Interviewer: A tryptophan stands out at this site on the target, a LuxR-family regulatory protein from Streptomyces. What surrounds it?

Designer: It sits on a helix with valine, alanines and glutamates, close to arginine, asparagine and threonine residues in loops. All the structures and binding effects here are computed, so however plausible they look, none is a measurement.

Interviewer: The target sequence is MANCRCANGLIEPLTQRELDVVRLVARGRTNEELSTELYVTLSTVKTHLGNIQRKLATRNRVEIAAWAWENGICTGDQD

The starting minibinder is SSAEEEEAFRELKDALRSYLELYERSGRNEPFLPAAGAAFIAQERDGGISPELAEEVLDEAIERLEEIDPDSVAVENLRALKEEVRAQQ

This is the structural model for those sequences.
């Protein structure tokens, strides 16, 4: 069972949708690509990113990507 | 607009600073560096900043690091990131 080891280390855990965003950010997706792949508006993408940044105490997508790899958010890097 | 451009430029510089901080914190041995680099490229593209301006940000950081430690692996990583910015054109 692949778990997000980060889920209990946060004051407020990421939602499943926010985890989807984090995984795609870690793969270098732009906001437009996130909007397309997740079937949401660009405004919604930005809202997700803001919530993620608040929950992770990160300042930008570079820090989100690093956090994802440090915490084993890796669903797409293999089977 | 000029205000949007300045904000995007500032955000890109902050992202580069984050990249360098993460590189140093990791002991230069973390598998996340390619993901962090890819995220930096995505930041540059989302900001609508010309590749030339993004290269200026990287050049300034490279220049400053070279004055401190010219053989730094961080300098080499920044040069690789600069080439990636150019490859996106």
């Amino acid at each position: 069972m692949a778990n997000c080891r980060c889920a209990n280390g946060l004051i407020e855990p990421l939602t499943q949708r926010e985890l989807d965003v984090v995984r795609l950010v870690a793969r270098g997706r732009t906001n437009e690509e996130l909007s397309t792949e997740l079937y949401v508006t660009l405004s919604t993408v930005k809202t997700h990113l803001g919530n993620i940044q608040r929950k992770l105490a990160t300042r930008n997508r570079v820090e989100i990507a690093a956090w994802a790899w440090e915490n084993g958010i890796c669903t797409g890097d293999q089977d | 607009s000029s205000a949007e451009e300045e904000e995007a430029f500032r955000e890109l510089k902050d992202a580069l600073r984050s990249y360098l901080e993460l590189y140093e914190r990791s002991g230069r041995n973390e598998p996340f560096l390619p993901a962090a680099g890819a995220a930096f490229i995505a930041q540059e593209r989302d900001g609508g900043i010309s590749p030339e301006l993004a290269e200026e940000v990287l050049d300034e950081a490279i220049e400053r690091l070279e004055e401190i430690d010219p053989d730094s692996v961080a300098v080499e990583n920044l040069r690789a990131l600069k080439e990636e910015v150019r490859a996106q054109q």

How do they meet?

Designer: The binder's first helix brings S18, E21, L22 and R25 to a stretch running from the target's R59 to E70. Its second helix runs from the target's W69 past V62 and R61 to T30 and N31. Each candidate carries swaps in the binder and is compared with the parent sequence, the best design up to that point.

Interviewer: What does L22→I do?

Designer: It is predicted to improve binding. Leucine rests against the target's E63 and A66, whereas isoleucine lightly brushes V62 and A66, and the binder's S18 also settles against V62. Branching closer to the backbone may suit this shallow hydrophobic patch. I22 enters the parent sequence.

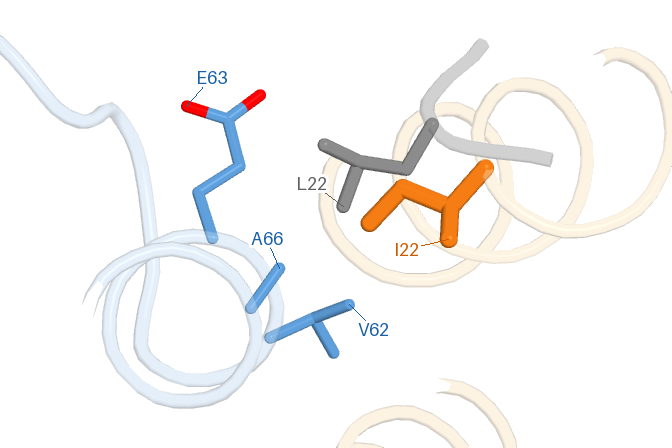
L22→I beside the target's V62, E63 and A66, with the old side chain in gray, the new one in orange and target residues in blue. Only one of the repeated predictions is pictured each time, with dashes for its possible hydrogen bonds; a bond that most other predictions lack is treated as absent in the text.

Interviewer: And F32→A/E55→M/V57→L?

Designer: That candidate ranks higher, and all three swaps carry forward. In the second helix, F32 lies against the target's W69, while the smaller alanine meets A66. The binder's I22 sits more firmly on V62, and its R17 is no longer near the like-charged target R59. Positions 55 and 57, in the third helix, have no lasting target contact. Losing the ring may let the helices seat better, but the credit cannot be divided.

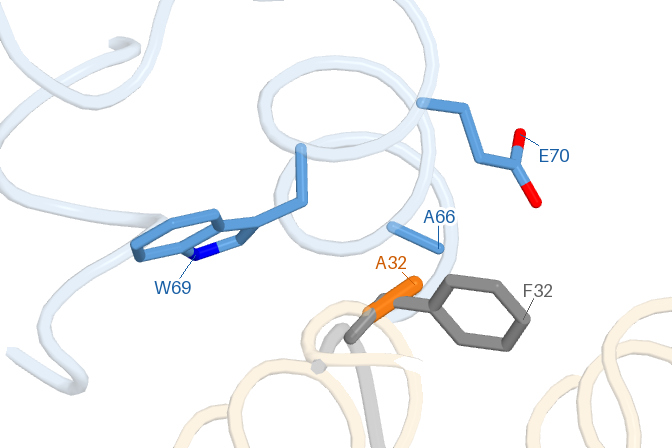
F32→A with the target's A66, W69 and E70.

Interviewer: How does E21→Q/I22→W/F40→Y fare?

Designer: It is predicted to bind far worse, and no reliable placement emerges. In the parent sequence, E21 forms a salt bridge with the target's R59, I22 covers V62 and A66, and F40 grazes V62. Glutamine removes the charge, and tryptophan could crowd the patch, but any of the three swaps might be responsible.

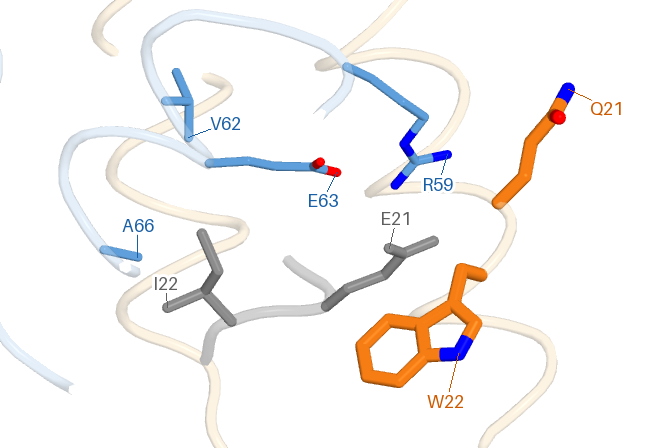
I22→W and E21→Q laid onto the earlier design's pose, with the target's R59, V62, E63 and A66.

Interviewer: What about E44→M?

Designer: It gives a predicted gain and joins the parent sequence. Neither side chain at this second-helix position keeps in touch with the target. The binder's A32 picks up the target's E70, but the contacts do not really explain the result.

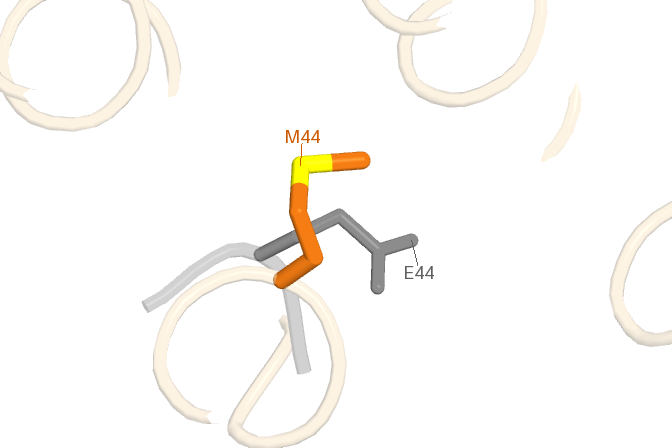
E44→M, with no target residue close enough to be drawn.

Interviewer: What happens with A15→F?

Designer: The predicted loss is large. Alanine in the first helix just reaches the target's N60 and V62, while phenylalanine presses against both and R61. The binder's Q43 loses R61, although A42 gains it and R45 pairs with the target's E33. The ring probably wedges into too small a space, so extra contact need not mean a better fit.

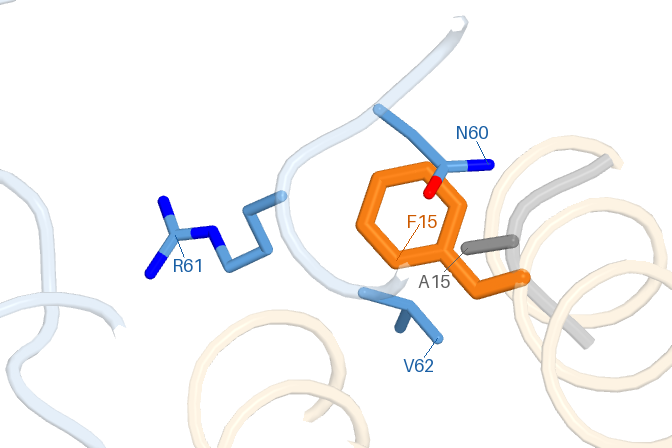
A15→F with the target's N60, R61 and V62.

Interviewer: And P31→R/A36→G?

Designer: This pair ranks much lower. Arginine in the binder's loop leans on the target's W69 as proline does, and glycine skims V62 and A65 as alanine does. The contacts offer no explanation, though both swaps could loosen the backbone around the start of the second helix.

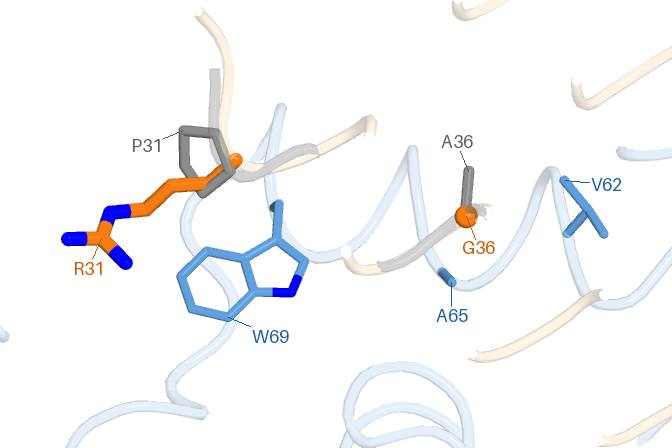
P31→R and A36→G with the target's V62, A65 and W69.

Interviewer: Where does D14→Y/S18→Q/F40→N land?

Designer: Far lower, with no trustworthy model of the complex. In the parent sequence, S18 hydrogen-bonds to the target's R59, N60 and E63, F40 rests on V62, and D14 only grazes N60. Glutamine may be too long for the serine's niche, and asparagine gives up a hydrophobic surface, but no swap is tested alone here.

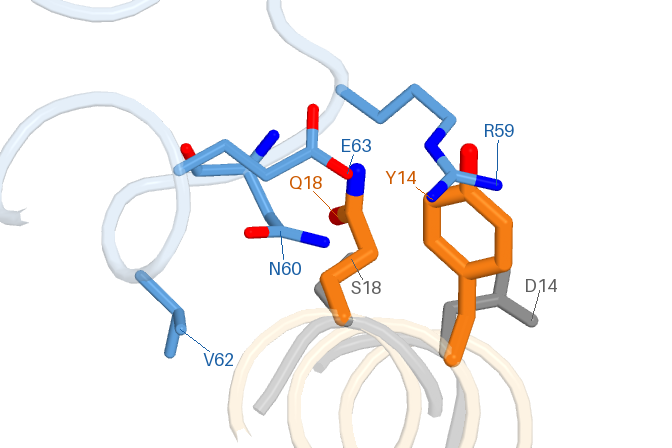
S18→Q and D14→Y laid onto the earlier design's pose, with the target's R59, N60, V62 and E63.

Interviewer: What does D14→E do?

Designer: Predicted binding is essentially unchanged. Where aspartate brushes the target's N60, the longer glutamate reaches R59 and forms a salt bridge. That arginine already pairs with the binder's E21, so another acidic partner may add little. The parent sequence keeps D14.

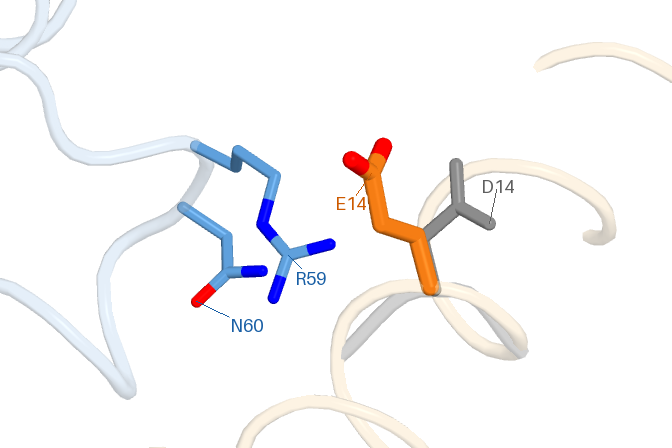
D14→E with the target's R59 and N60.

Interviewer: How about S18→G/E21→A?

Designer: These swaps are predicted to weaken binding sharply. Glycine has no hydroxyl to hydrogen-bond with the target's R59, N60 and E63, and alanine cannot bridge to R59. Farther off, the binder's A32 loses E70 and its A35 loses A65. Together the two polar residues appear to anchor the first helix, though their shares are unknown.

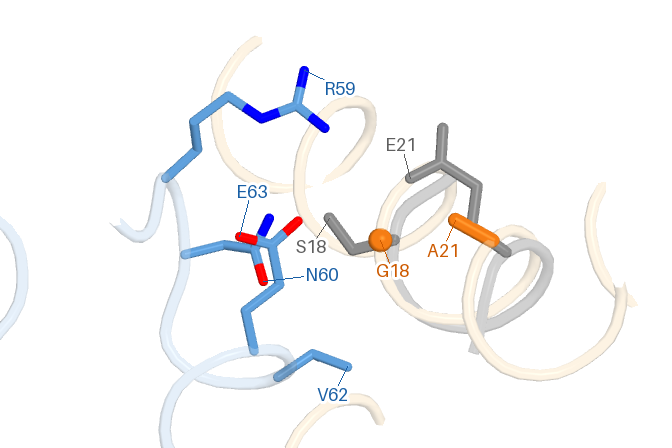
S18→G and E21→A with the target's R59, N60, V62 and E63.

Interviewer: And A15→G?

Designer: It is predicted to bind worse. Glycine stays in light contact with the target's N60 and V62, and the binder's A35 even gains the target's A26. Since phenylalanine also loses here, I infer that alanine is small enough to fit while supporting the helix better than glycine.

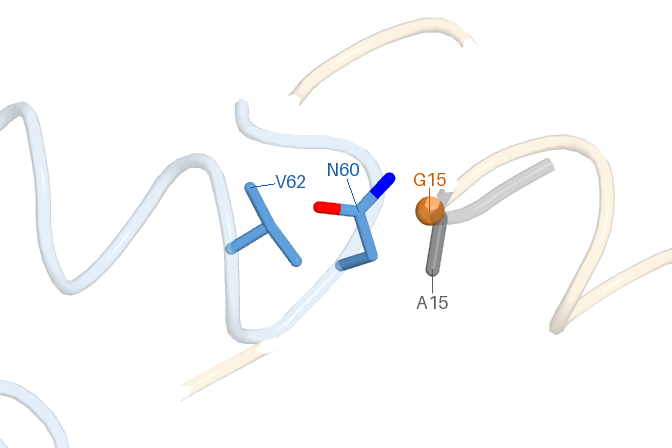
A15→G with the target's N60 and V62.

Interviewer: What comes of A32→G/A35→V/F40→P?

Designer: A large predicted loss, with the binder's position left uncertain. In the parent sequence, A32 meets the target's A66 and E70, A35 meets A65 and W69, and F40 meets V62. Glycine, valine and especially proline are all poorer helix formers than alanine, so the second helix itself may suffer.

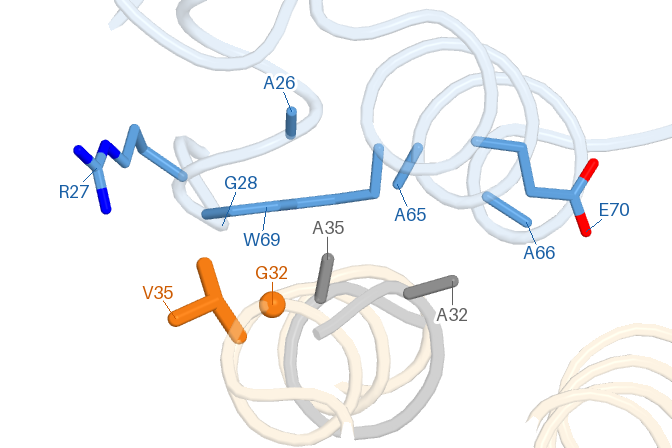
A35→V and A32→G with the target's A26, G28, A65, A66, W69 and E70.

Interviewer: What about A39→V/A42→E?

Designer: The pair is predicted to impair binding severely. Valine keeps the alanine's contacts with the target's R61 and V62 and adds A65. Glutamate gives up the target's T30 and only skims G28. The binder's D46 also loses its backbone hydrogen bond to N31, and A35 slips off A65. Larger side chains may prop this closely fitting helix away from the surface.

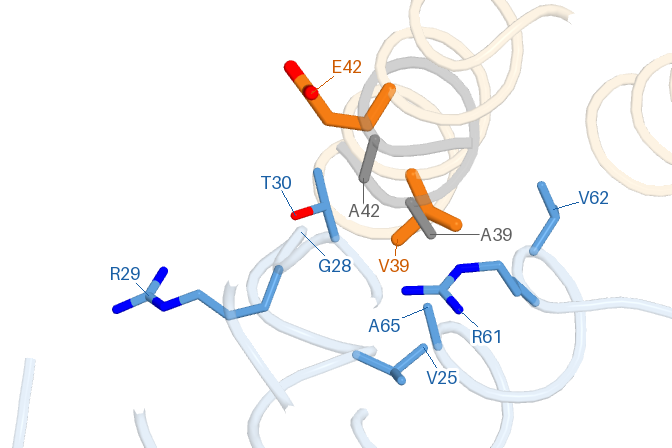
A39→V and A42→E with the target's G28, T30, R61, V62 and A65.

Interviewer: How does S18→R rank?

Designer: Much lower. Arginine lies against the target's V62 and E63, but the serine's hydrogen bonds vanish, as does the salt bridge between the binder's E21 and the target's R59. A positive charge might seem to suit E63, yet this single swap suggests the niche needs a short polar side chain. It also fits the losses in the candidates with glutamine or glycine here.

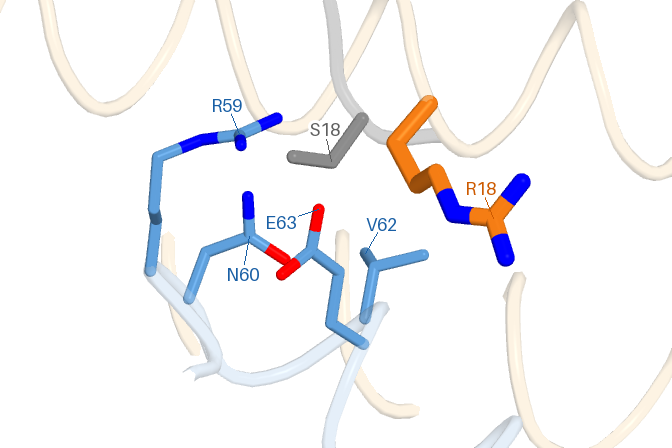
S18→R with the target's R59, N60, V62 and E63.

Interviewer: And A15→G/A35→Q?

Designer: That candidate is predicted to bind far worse. G15 still grazes the target's N60 and V62, while glutamine retains the alanine's A65 and W69 contacts and adds A26. A15→G alone gives a smaller loss, so glutamine probably adds to the cost, perhaps by forcing a long polar group into a tight hydrophobic spot.

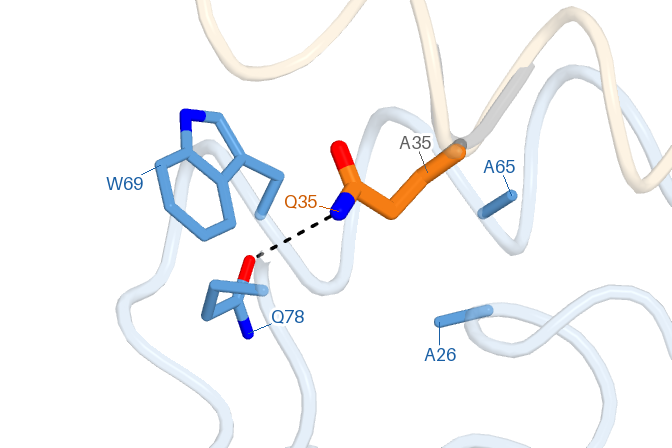
A35→Q with the target's A26, A65, W69 and Q78.

Interviewer: What does E7→Q/D14→E/Q43→M bring?

Designer: It ranks about level, so the parent sequence stands. Position 7 stays clear of the target, and E14 reaches the target's R59. Methionine lies along R61 as glutamine does and adds N60, while the binder's A32 loses E70. Position 43 seems to accept either long, uncharged side chain, though opposing effects could cancel.

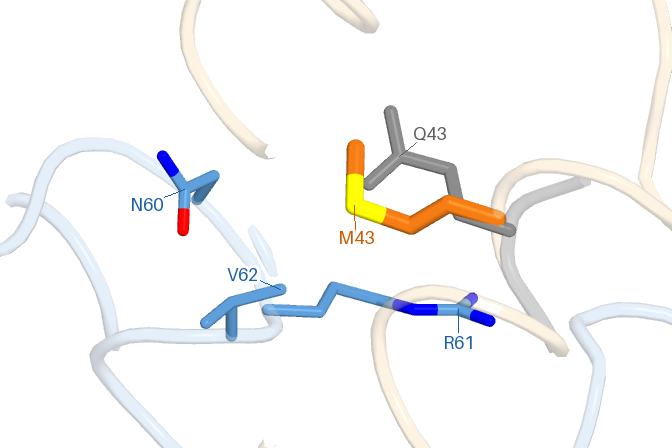
Q43→M with the target's N60, R61 and V62.

Interviewer: What about D46→S?

Designer: The swap is predicted to weaken binding. Aspartate, at the far end of the second helix, nestles against the target's T30 and N31, hydrogen-bonds to the N31 backbone and forms a salt bridge with R61. Serine keeps only faint contact with T30 and N31, presumably because it lacks both the reach and the charge.

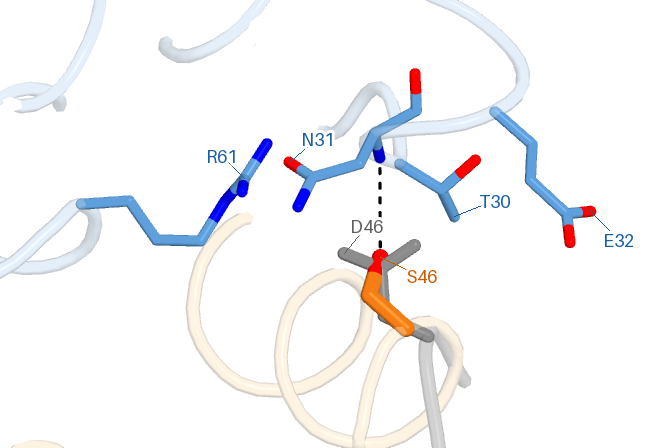
D46→S with the target's T30, N31, E32 and R61.

Interviewer: And A35→L/D46→E?

Designer: This is a predicted loss. Leucine keeps the target's W69 but loses A65. Glutamate hydrogen-bonds to N31, backbone included, but gives up T30 and the R61 salt bridge. The binder's A42 also leaves T30, although R45 pairs with the target's E33. Aspartate's length may matter as well as its charge, but leucine could share the blame.

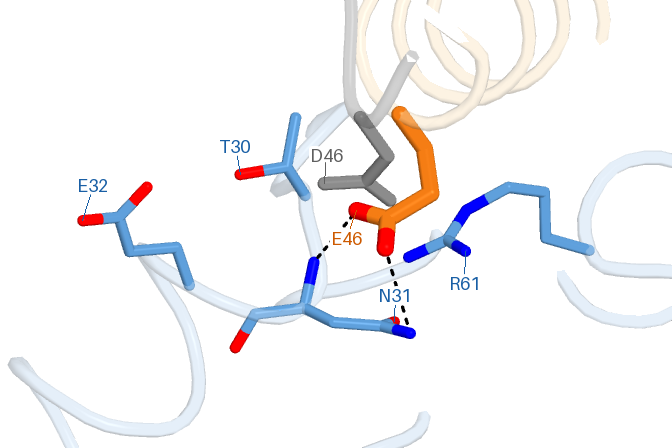
D46→E with the target's T30, N31, E32 and R61.

Interviewer: How does Y23→A/N29→Y do?

Designer: It is predicted to strengthen binding and becomes the parent sequence. Position 23 in the first helix and position 29 in the following loop have no lasting target contact, before or after. The binder's R45 gains a salt bridge with the target's E33, but that bridge also appears in losing candidates, so the contacts leave the gain unexplained.

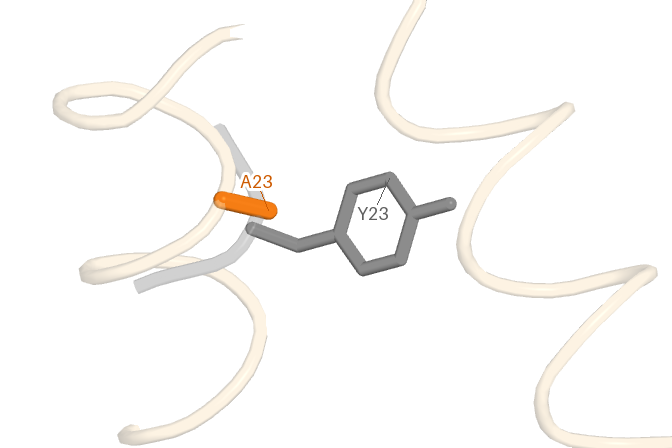
Y23→A, with no target residue close enough to be drawn.

Interviewer: Which design is best overall?

Designer: The one carrying L22→I/Y23→A/N29→Y/F32→A/E44→M/E55→M/V57→L. It is predicted to bind far better than the starting design, and its interface is modelled with confidence. Its sequence is SSAEEEEAFRELKDALRSYLEIAERSGRYEPALPAAGAAFIAQMRDGGISPELAMELLDEAIERLEEIDPDSVAVENLRALKEEVRAQQ

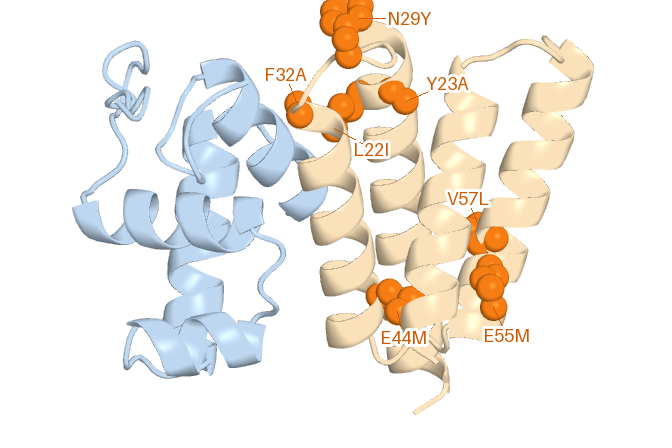
The whole final complex, with the target in pale blue, the binder in pale orange and the side chains that differ from the start as orange spheres.

Interviewer: What does this target want from a binder?

Designer: The predictions favor polar anchors around a closely fitting hydrophobic middle. On the binder's first helix, that means a small hydrogen-bonding S18 at the target's N60 and E63, an acidic E21 at R59, and an isoleucine at 22 over V62 and A66. The binder's R25 pairs with the target's E70, though no swap tests it. On the second helix, D46 offers a short acidic side chain to the target's N31 backbone and R61, while position 43 appears more tolerant.

Between the anchors, the predictions favor alanine at binder positions 15, 32, 35, 39 and 42, with P31 against the target's W69 and F40 near V62, although much of that evidence comes from combined swaps. They disfavor bulk where the helices lie close to the target, glycine or proline within those helices, and the loss of the anchors' hydrogen bonds and salt bridges. Several swaps in the higher-ranking candidates lie outside the interface, so the rest of the binder deserves attention too.